# Fitting a minibinder to a sigma-70 region 4 protein

Our target was an RNA polymerase sigma-70 region 4 domain-containing protein from Candidatus Jorgensenbacteria, possibly just one domain of it: MSKTSRKNFDGEFRKEIWKVFWAEIARARKTGPAGFLSRFLTEEERIVLEKRLAALYFLKRGESLRETGKKADVAKKTVIFIKRGLKQLNYKRRVYSKTPGKSKLKQ

We began with this 76-residue minibinder: SREAIRYAIIAIAFAPIVAGNPDEANSEFTRLLRDDMTIQLMEYRKSASGPEAELIDAAISQLLALAEEEEEEEEQ

Folding the sequences together gives this model.
Amino acid sequence: MSKTSRKNFDGEFRKEIWKVFWAEIARARKTGPAGFLSRFLTEEERIVLEKRLAALYFLKRGESLRETGKKADVAKKTVIFIKRGLKQLNYKRRVYSKTPGKSKLKQ
Amino acid sequence: SREAIRYAIIAIAFAPIVAGNPDEANSEFTRLLRDDMTIQLMEYRKSASGPEAELIDAAISQLLALAEEEEEEEEQ
Repeated sequence: MSKTSRKNFDGEFRKEIWKVFWAEIARARKTGPAGFLSRFLTEEERIVLEKRLAALYFLKRGESLRETGKKADVAKKTVIFIKRGLKQLNYKRRVYSKTPGKSKLKQ
Repeated sequence: SREAIRYAIIAIAFAPIVAGNPDEANSEFTRLLRDDMTIQLMEYRKSASGPEAELIDAAISQLLALAEEEEEEEEQ
């Protein structure tokens, strides 16, 4: 019995997929982050992303949940999620900084 | 999920694209995008396992490293 699909994903096939992906990234370098994202996101995904970025922008500036939701045109639940995500991000960055040795130690 | 894997791939590509566009590396758009991707991936990680979780973890680590590098530059 062969398990080719799983082995393909976890082995040599993953290497080939990454080579194709990096070739596409090399092509995208001339267009920058925005141009790259427009190539990989659908129109719907891009609109949702833009609203999330706006919400993040206003939250970082200290706007209230209500004002952020109104200005970014997102539901209050989404604003709350993003705000909680910011707290988690700050915590994870602290943990990452406190364990710098994994990659540096192998140098 | 398929959406989580797609987002992880985009996040992994983000760092070299930023490196190739230094004028955009310190932009507020680039910082917001980096943070948004990290937040979304952290949420997807909660329900991920196996190869999906490994990919998401790699993407998060790359984004965290990019953020740490940028913080050091701002302090100087």

The site was mostly helical. The binder's first helix lay against target F21, I25, F36 and F40. Its second ran from target L37, L53 and Y57 to F81 and L89, forming salt bridges with R52 and K60. Its third met target R93 and Y96.

Every structure and binding effect here was computed, not measured. A script chose the binder mutations, and each variant was built on and compared with the reference, the best design so far.

## 1. L32R + S61V

This pair brought a large predicted loss. No reliable pose emerged, so the new contacts were unknown. Binder L32 had rested against target L56, Y57 and K60, while S61 only grazed Y96. Putting a positive charge on that largely hydrophobic patch, beside a lysine, was the likelier problem.

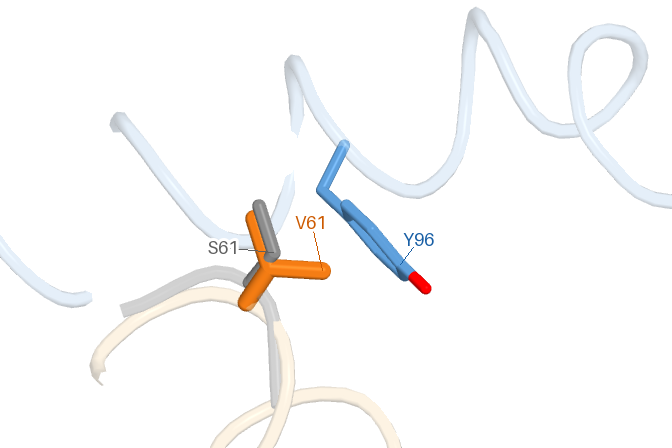
S61V near target Y96, laid onto the reference's pose, with the old side chain gray, the new one orange and target residues blue. These views use one predicted model apiece and draw its polar contacts as dashes; the discussion ignores those that don't recur across predictions.

## 2. I17N + N21D + Q40M

The modelled interaction was essentially unchanged. Binder position 17 gave up its packing on target I25, G32, P33 and F36, and loop position 21 lost its hydrogen bond to the R29 backbone. Methionine at 40 kept target R52 and added F81, which may have compensated.

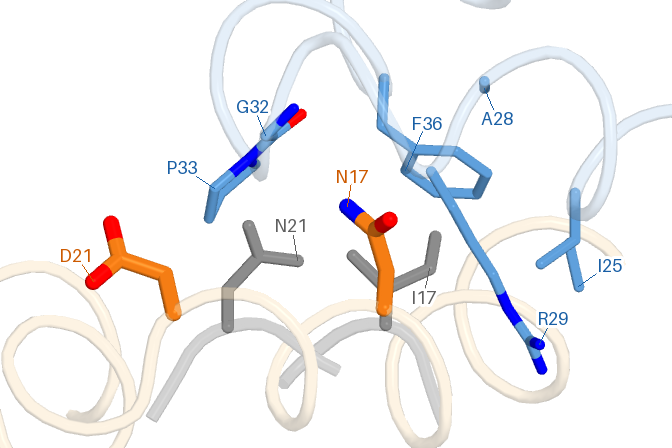
I17N + N21D with target I25, A28, R29, G32, P33 and F36.

## 3. A13V + I39V

The variant scored below the reference. Valine at binder position 13 kept target I25 and F36 but lost F21. At 39, on the second helix, valine held target F81 and G85 but no longer reached L86. Either could have mattered, since hydrophobic packing depends on shape as well as greasiness.

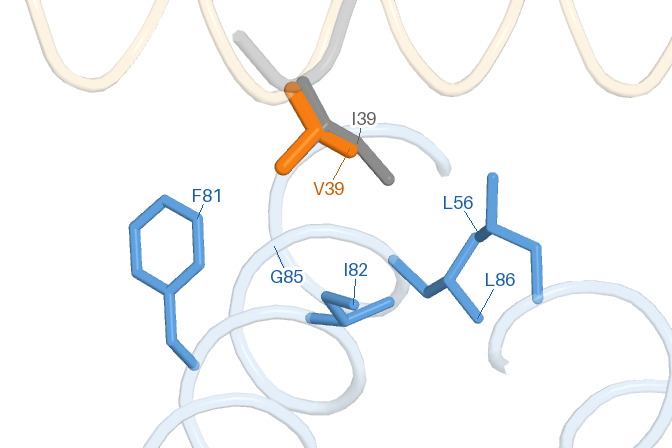
I39V with target L56, F81, I82, G85 and L86.

## 4. R6L + L32K

The modelled interaction became far weaker, and the binder could not be placed with confidence. Leucine could not reproduce binder R6's salt bridge to target E45 or a side-chain hydrogen bond to the F40 backbone. Position 32 had also turned positive again, strengthening the suspicion that its patch preferred a hydrophobic residue.

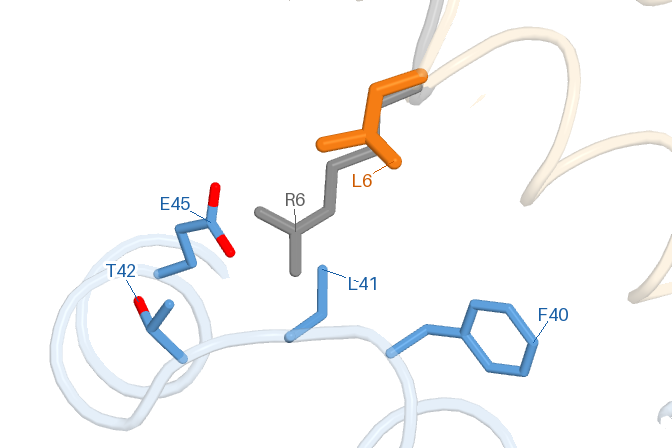
R6L, laid onto the reference's pose, with target F40, L41, T42 and E45.

## 5. A13I + E43Y

There was no clear predicted gain or loss. Isoleucine at binder position 13 touched target F21, I25 and F36, as alanine had, and tyrosine at 43 took over glutamate's contact with F81. Position 13 could evidently accept bulk, which shifted suspicion in variant 3 toward I39V.

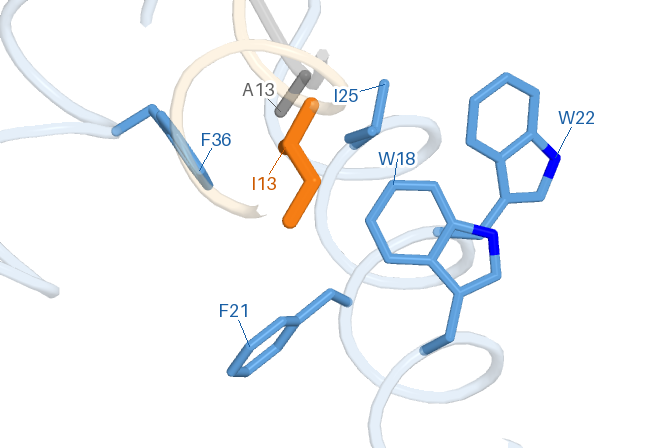
A13I with target W18, F21, W22, I25 and F36.

## 6. I9L + P16Q + N21F

These three scored level with the reference. Binder positions 9 and 16, in the first helix, let go of target F21 and I25, respectively. The loop's new phenylalanine traded a hydrogen bond for packing on target A28, R29, K30 and G32, perhaps balancing those losses.

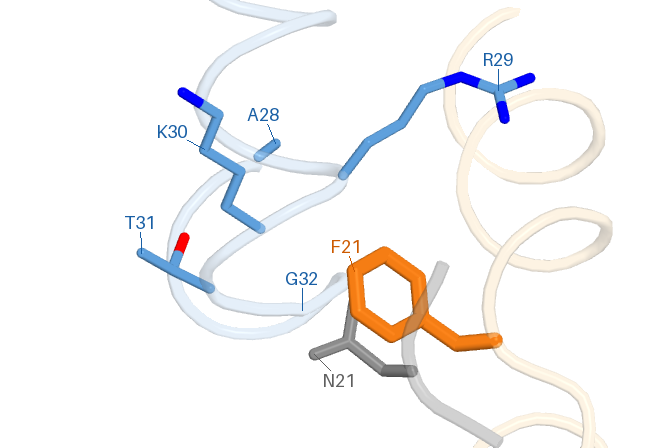
N21F with target A28, R29, K30, T31 and G32.

## 7. I17L + E71D

Predicted binding held steady. Leucine at binder position 17 kept target P33 and F36, exchanging I25 and G32 for A28 and R29. In the third helix, the shorter aspartate at 71 still formed a salt bridge with target R93. Both mutations preserved the local chemistry.

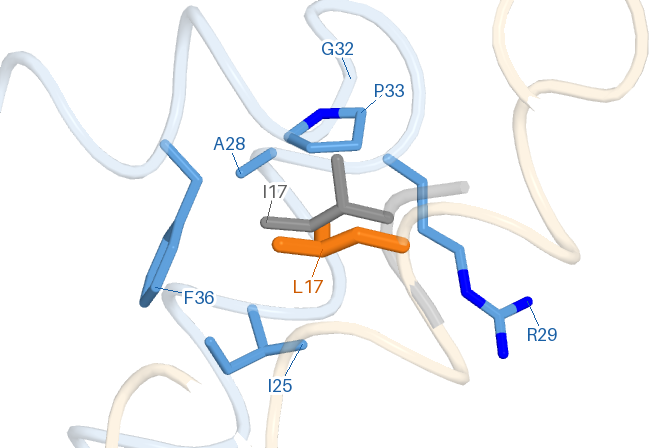
I17L with target I25, A28, R29, G32, P33 and F36.

## 8. I17A + T38S

The modelled interaction got stronger, and this variant became the reference. Alanine at binder position 17 sat against target A28, G32 and P33, releasing I25 and F36. Serine at 38 touched target L89, as threonine had. A small side chain may have nestled better against the target's glycine and proline, though neither mutation was tested alone.

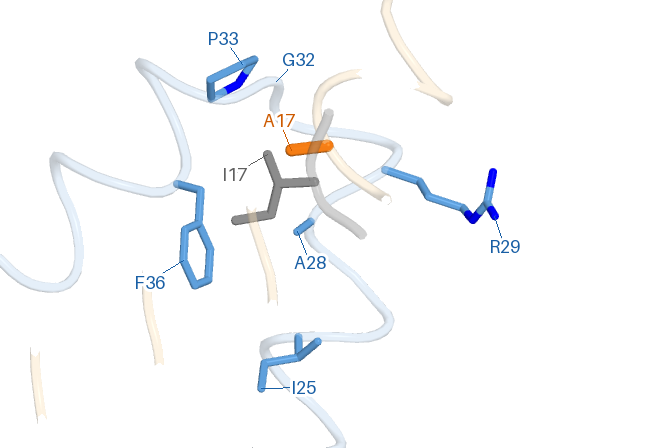
I17A with target I25, A28, R29, G32, P33 and F36.

## 9. I9E + L64K

The variant scored far below the new reference and gave no trustworthy pose. Binder I9 had lain against target W18 and F21, and L64, in the third helix, against K92, R93 and Y96. Glutamate among aromatic rings, or lysine among positive charges, could each have been costly.

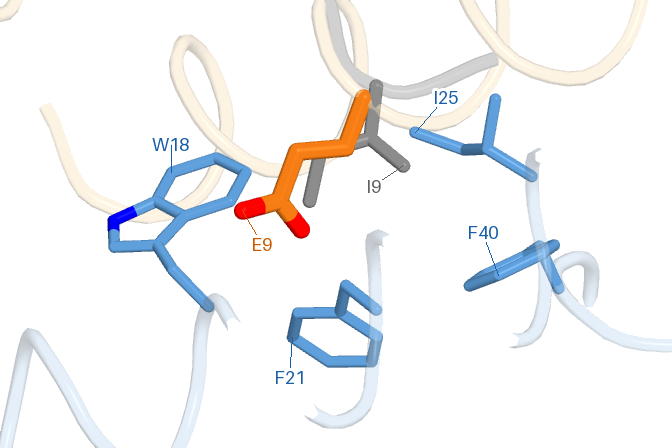
I9E, laid onto the reference's pose, with target W18, F21, I25 and F40.

## 10. L33Y + Q40S

A large predicted loss followed. Tyrosine at binder position 33 still contacted target L37 and L49, but its polar-tipped ring may have suited those leucines poorly. Serine at 40 no longer reached target R52, and binder Y7 lost its hydrogen bond to that same arginine.

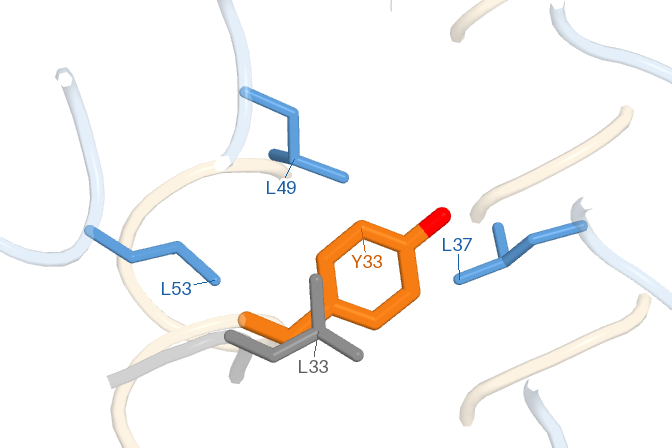
L33Y with target L37, L49 and L53.

## 11. G20Y + I39W

Here the modelled interaction weakened sharply, leaving the pose uncertain. Binder G20 had only brushed target R29, whereas I39 had fitted against F81, G85 and L86. Tryptophan may have overfilled a space that valine underfilled, although the added bulk at 20 could also have interfered.

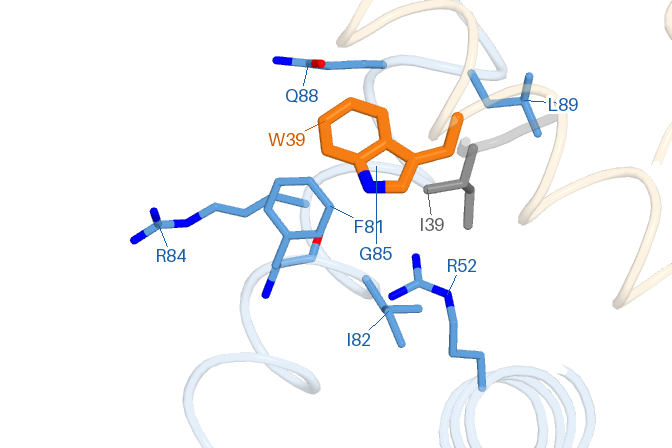
I39W with target R52, F81, I82, R84, G85, Q88 and L89.

## 12. N21D + D23K + Q40R

This combination scored below the reference. Binder position 21 lost its hold on target R29 and G32, while neighboring loop position 23 made no lasting contact before or after. Arginine at 40 still lay against target R52, now pairing two positive charges. Since variant 2 had tolerated N21D, repulsion was a plausible explanation.

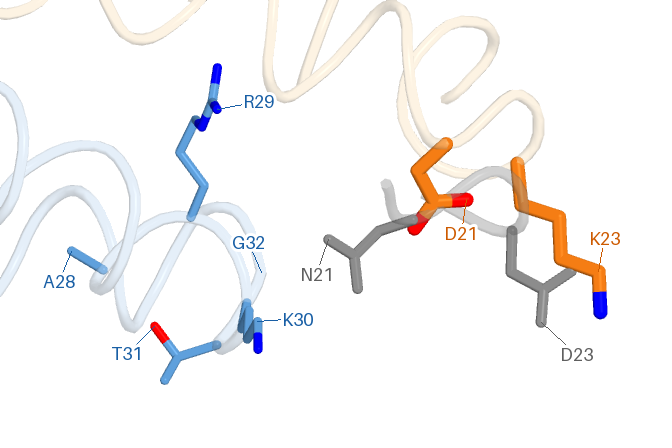
N21D + D23K with target A28, R29, K30, T31 and G32.

## 13. G20Q + F29I

The predicted interaction hardly moved. Binder position 20 still only skimmed target R29. Isoleucine at binder position 29 gave up most of the ring's packing on target A34 and L53, but binder L33 picked up L53, possibly covering the gap.

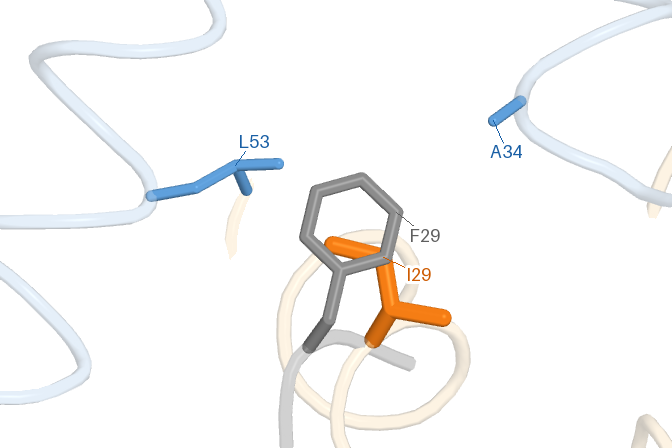
F29I with target A34 and L53.

## 14. A13G + L33V + L64F

This trio gave a predicted gain and was carried forward as the reference. Phenylalanine at binder position 64 kept target K92, R93 and Y96 and added L89 and L105. Valine at 33 kept target L37 and exchanged L49 for L53. Glycine at 13 made only light contact, while binder F14 gained target F36 and L37.

An aromatic ring suits a surface of tyrosine and long basic side chains, so L64F was an appealing explanation, but the credit belonged to the set.

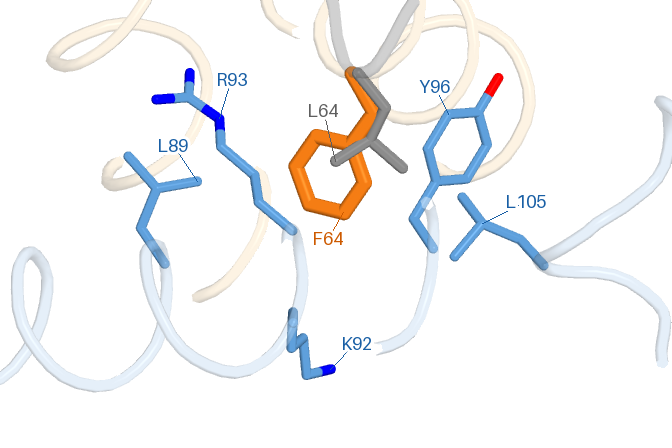
L64F with target L89, K92, R93, Y96 and L105.

## 15. Q40D + E43F

The modelled interaction got weaker. Aspartate at binder position 40 turned glutamine's packing on target R52 into a salt bridge, and phenylalanine at 43 kept the contact with F81. Elsewhere, binder E68 lost a salt bridge to target K104. The contacts did not clearly explain the result.

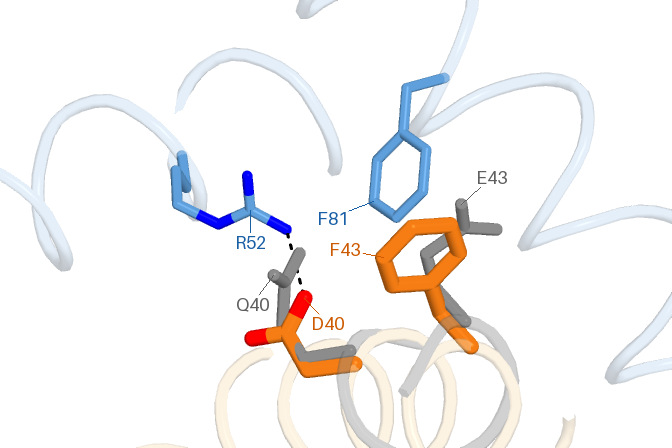
Q40D + E43F with target R52 and F81.

## 16. A19H + E43D

The variant scored above the reference and replaced it. Binder position 19, in the first helix, made no steady target contact as either alanine or histidine. Aspartate at 43 touched target F81, just as glutamate had, and binder F14 lost target F36. Nothing in these contacts accounted for the predicted gain.

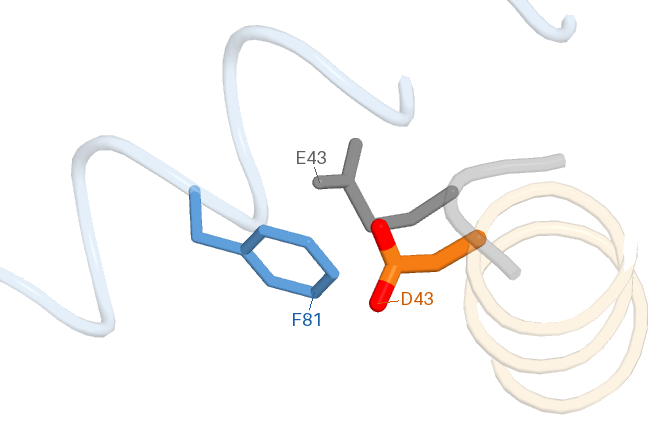
E43D with target F81.

## 17. Q40R + S61R + E68R

The three arginines produced a predicted loss. Binder position 40 again put a positive charge beside target R52. In the third helix, position 61 still grazed target Y96 and 68 still lay against it. With packing preserved, extra positive charge facing an already basic target was the likely cost.

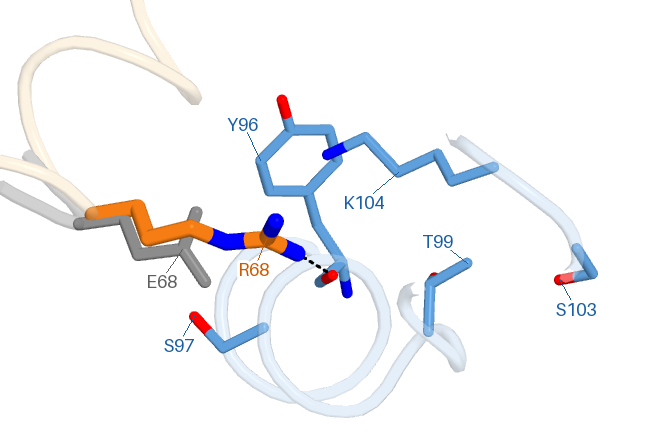
E68R with target Y96, S97, T99, S103 and K104.

## What the target favored

Variant 16 was the best overall, with a confidently modelled interface that scored far above the start. It carried A13G + I17A + A19H + L33V + T38S + E43D + L64F.

Its sequence was: SREAIRYAIIAIGFAPAVHGNPDEANSEFTRLVRDDMSIQLMDYRKSASGPEAELIDAAISQLFALAEEEEEEEEQ

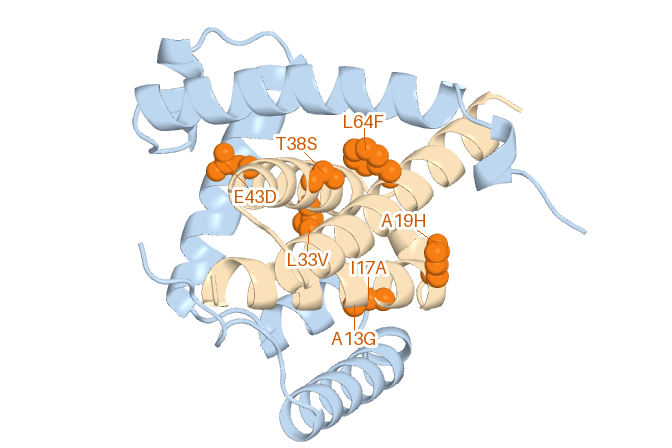
The whole final complex, target pale blue and binder pale orange, with side chains that differ from the start as orange spheres.

The predictions favored a hydrophobic second-helix core: binder L32 against target L53, L56 and Y57, a compact aliphatic residue at 33 against L37, and isoleucine at 39 against F81, G85 and L86. In the first helix they favored a hydrophobic residue at binder position 9 against target F21, and small ones at 13 and 17, though larger ones were tolerated. In the third, they favored phenylalanine at 64 against target L89 through Y96.

Around that core, the best model kept salt bridges from binder R6 to target E45, binder D35 to target K60 and R93, and binder D36 to target R52. The last two binder residues were never varied. Binder position 40 fared best with a long, uncharged side chain, glutamine or methionine.

Since mutations always came in groups, the warnings were inferences. The predictions argued against positive charge at binder positions 32, 40 and 64, negative charge at 9 and 40, and large aromatic rings at 33 and 39.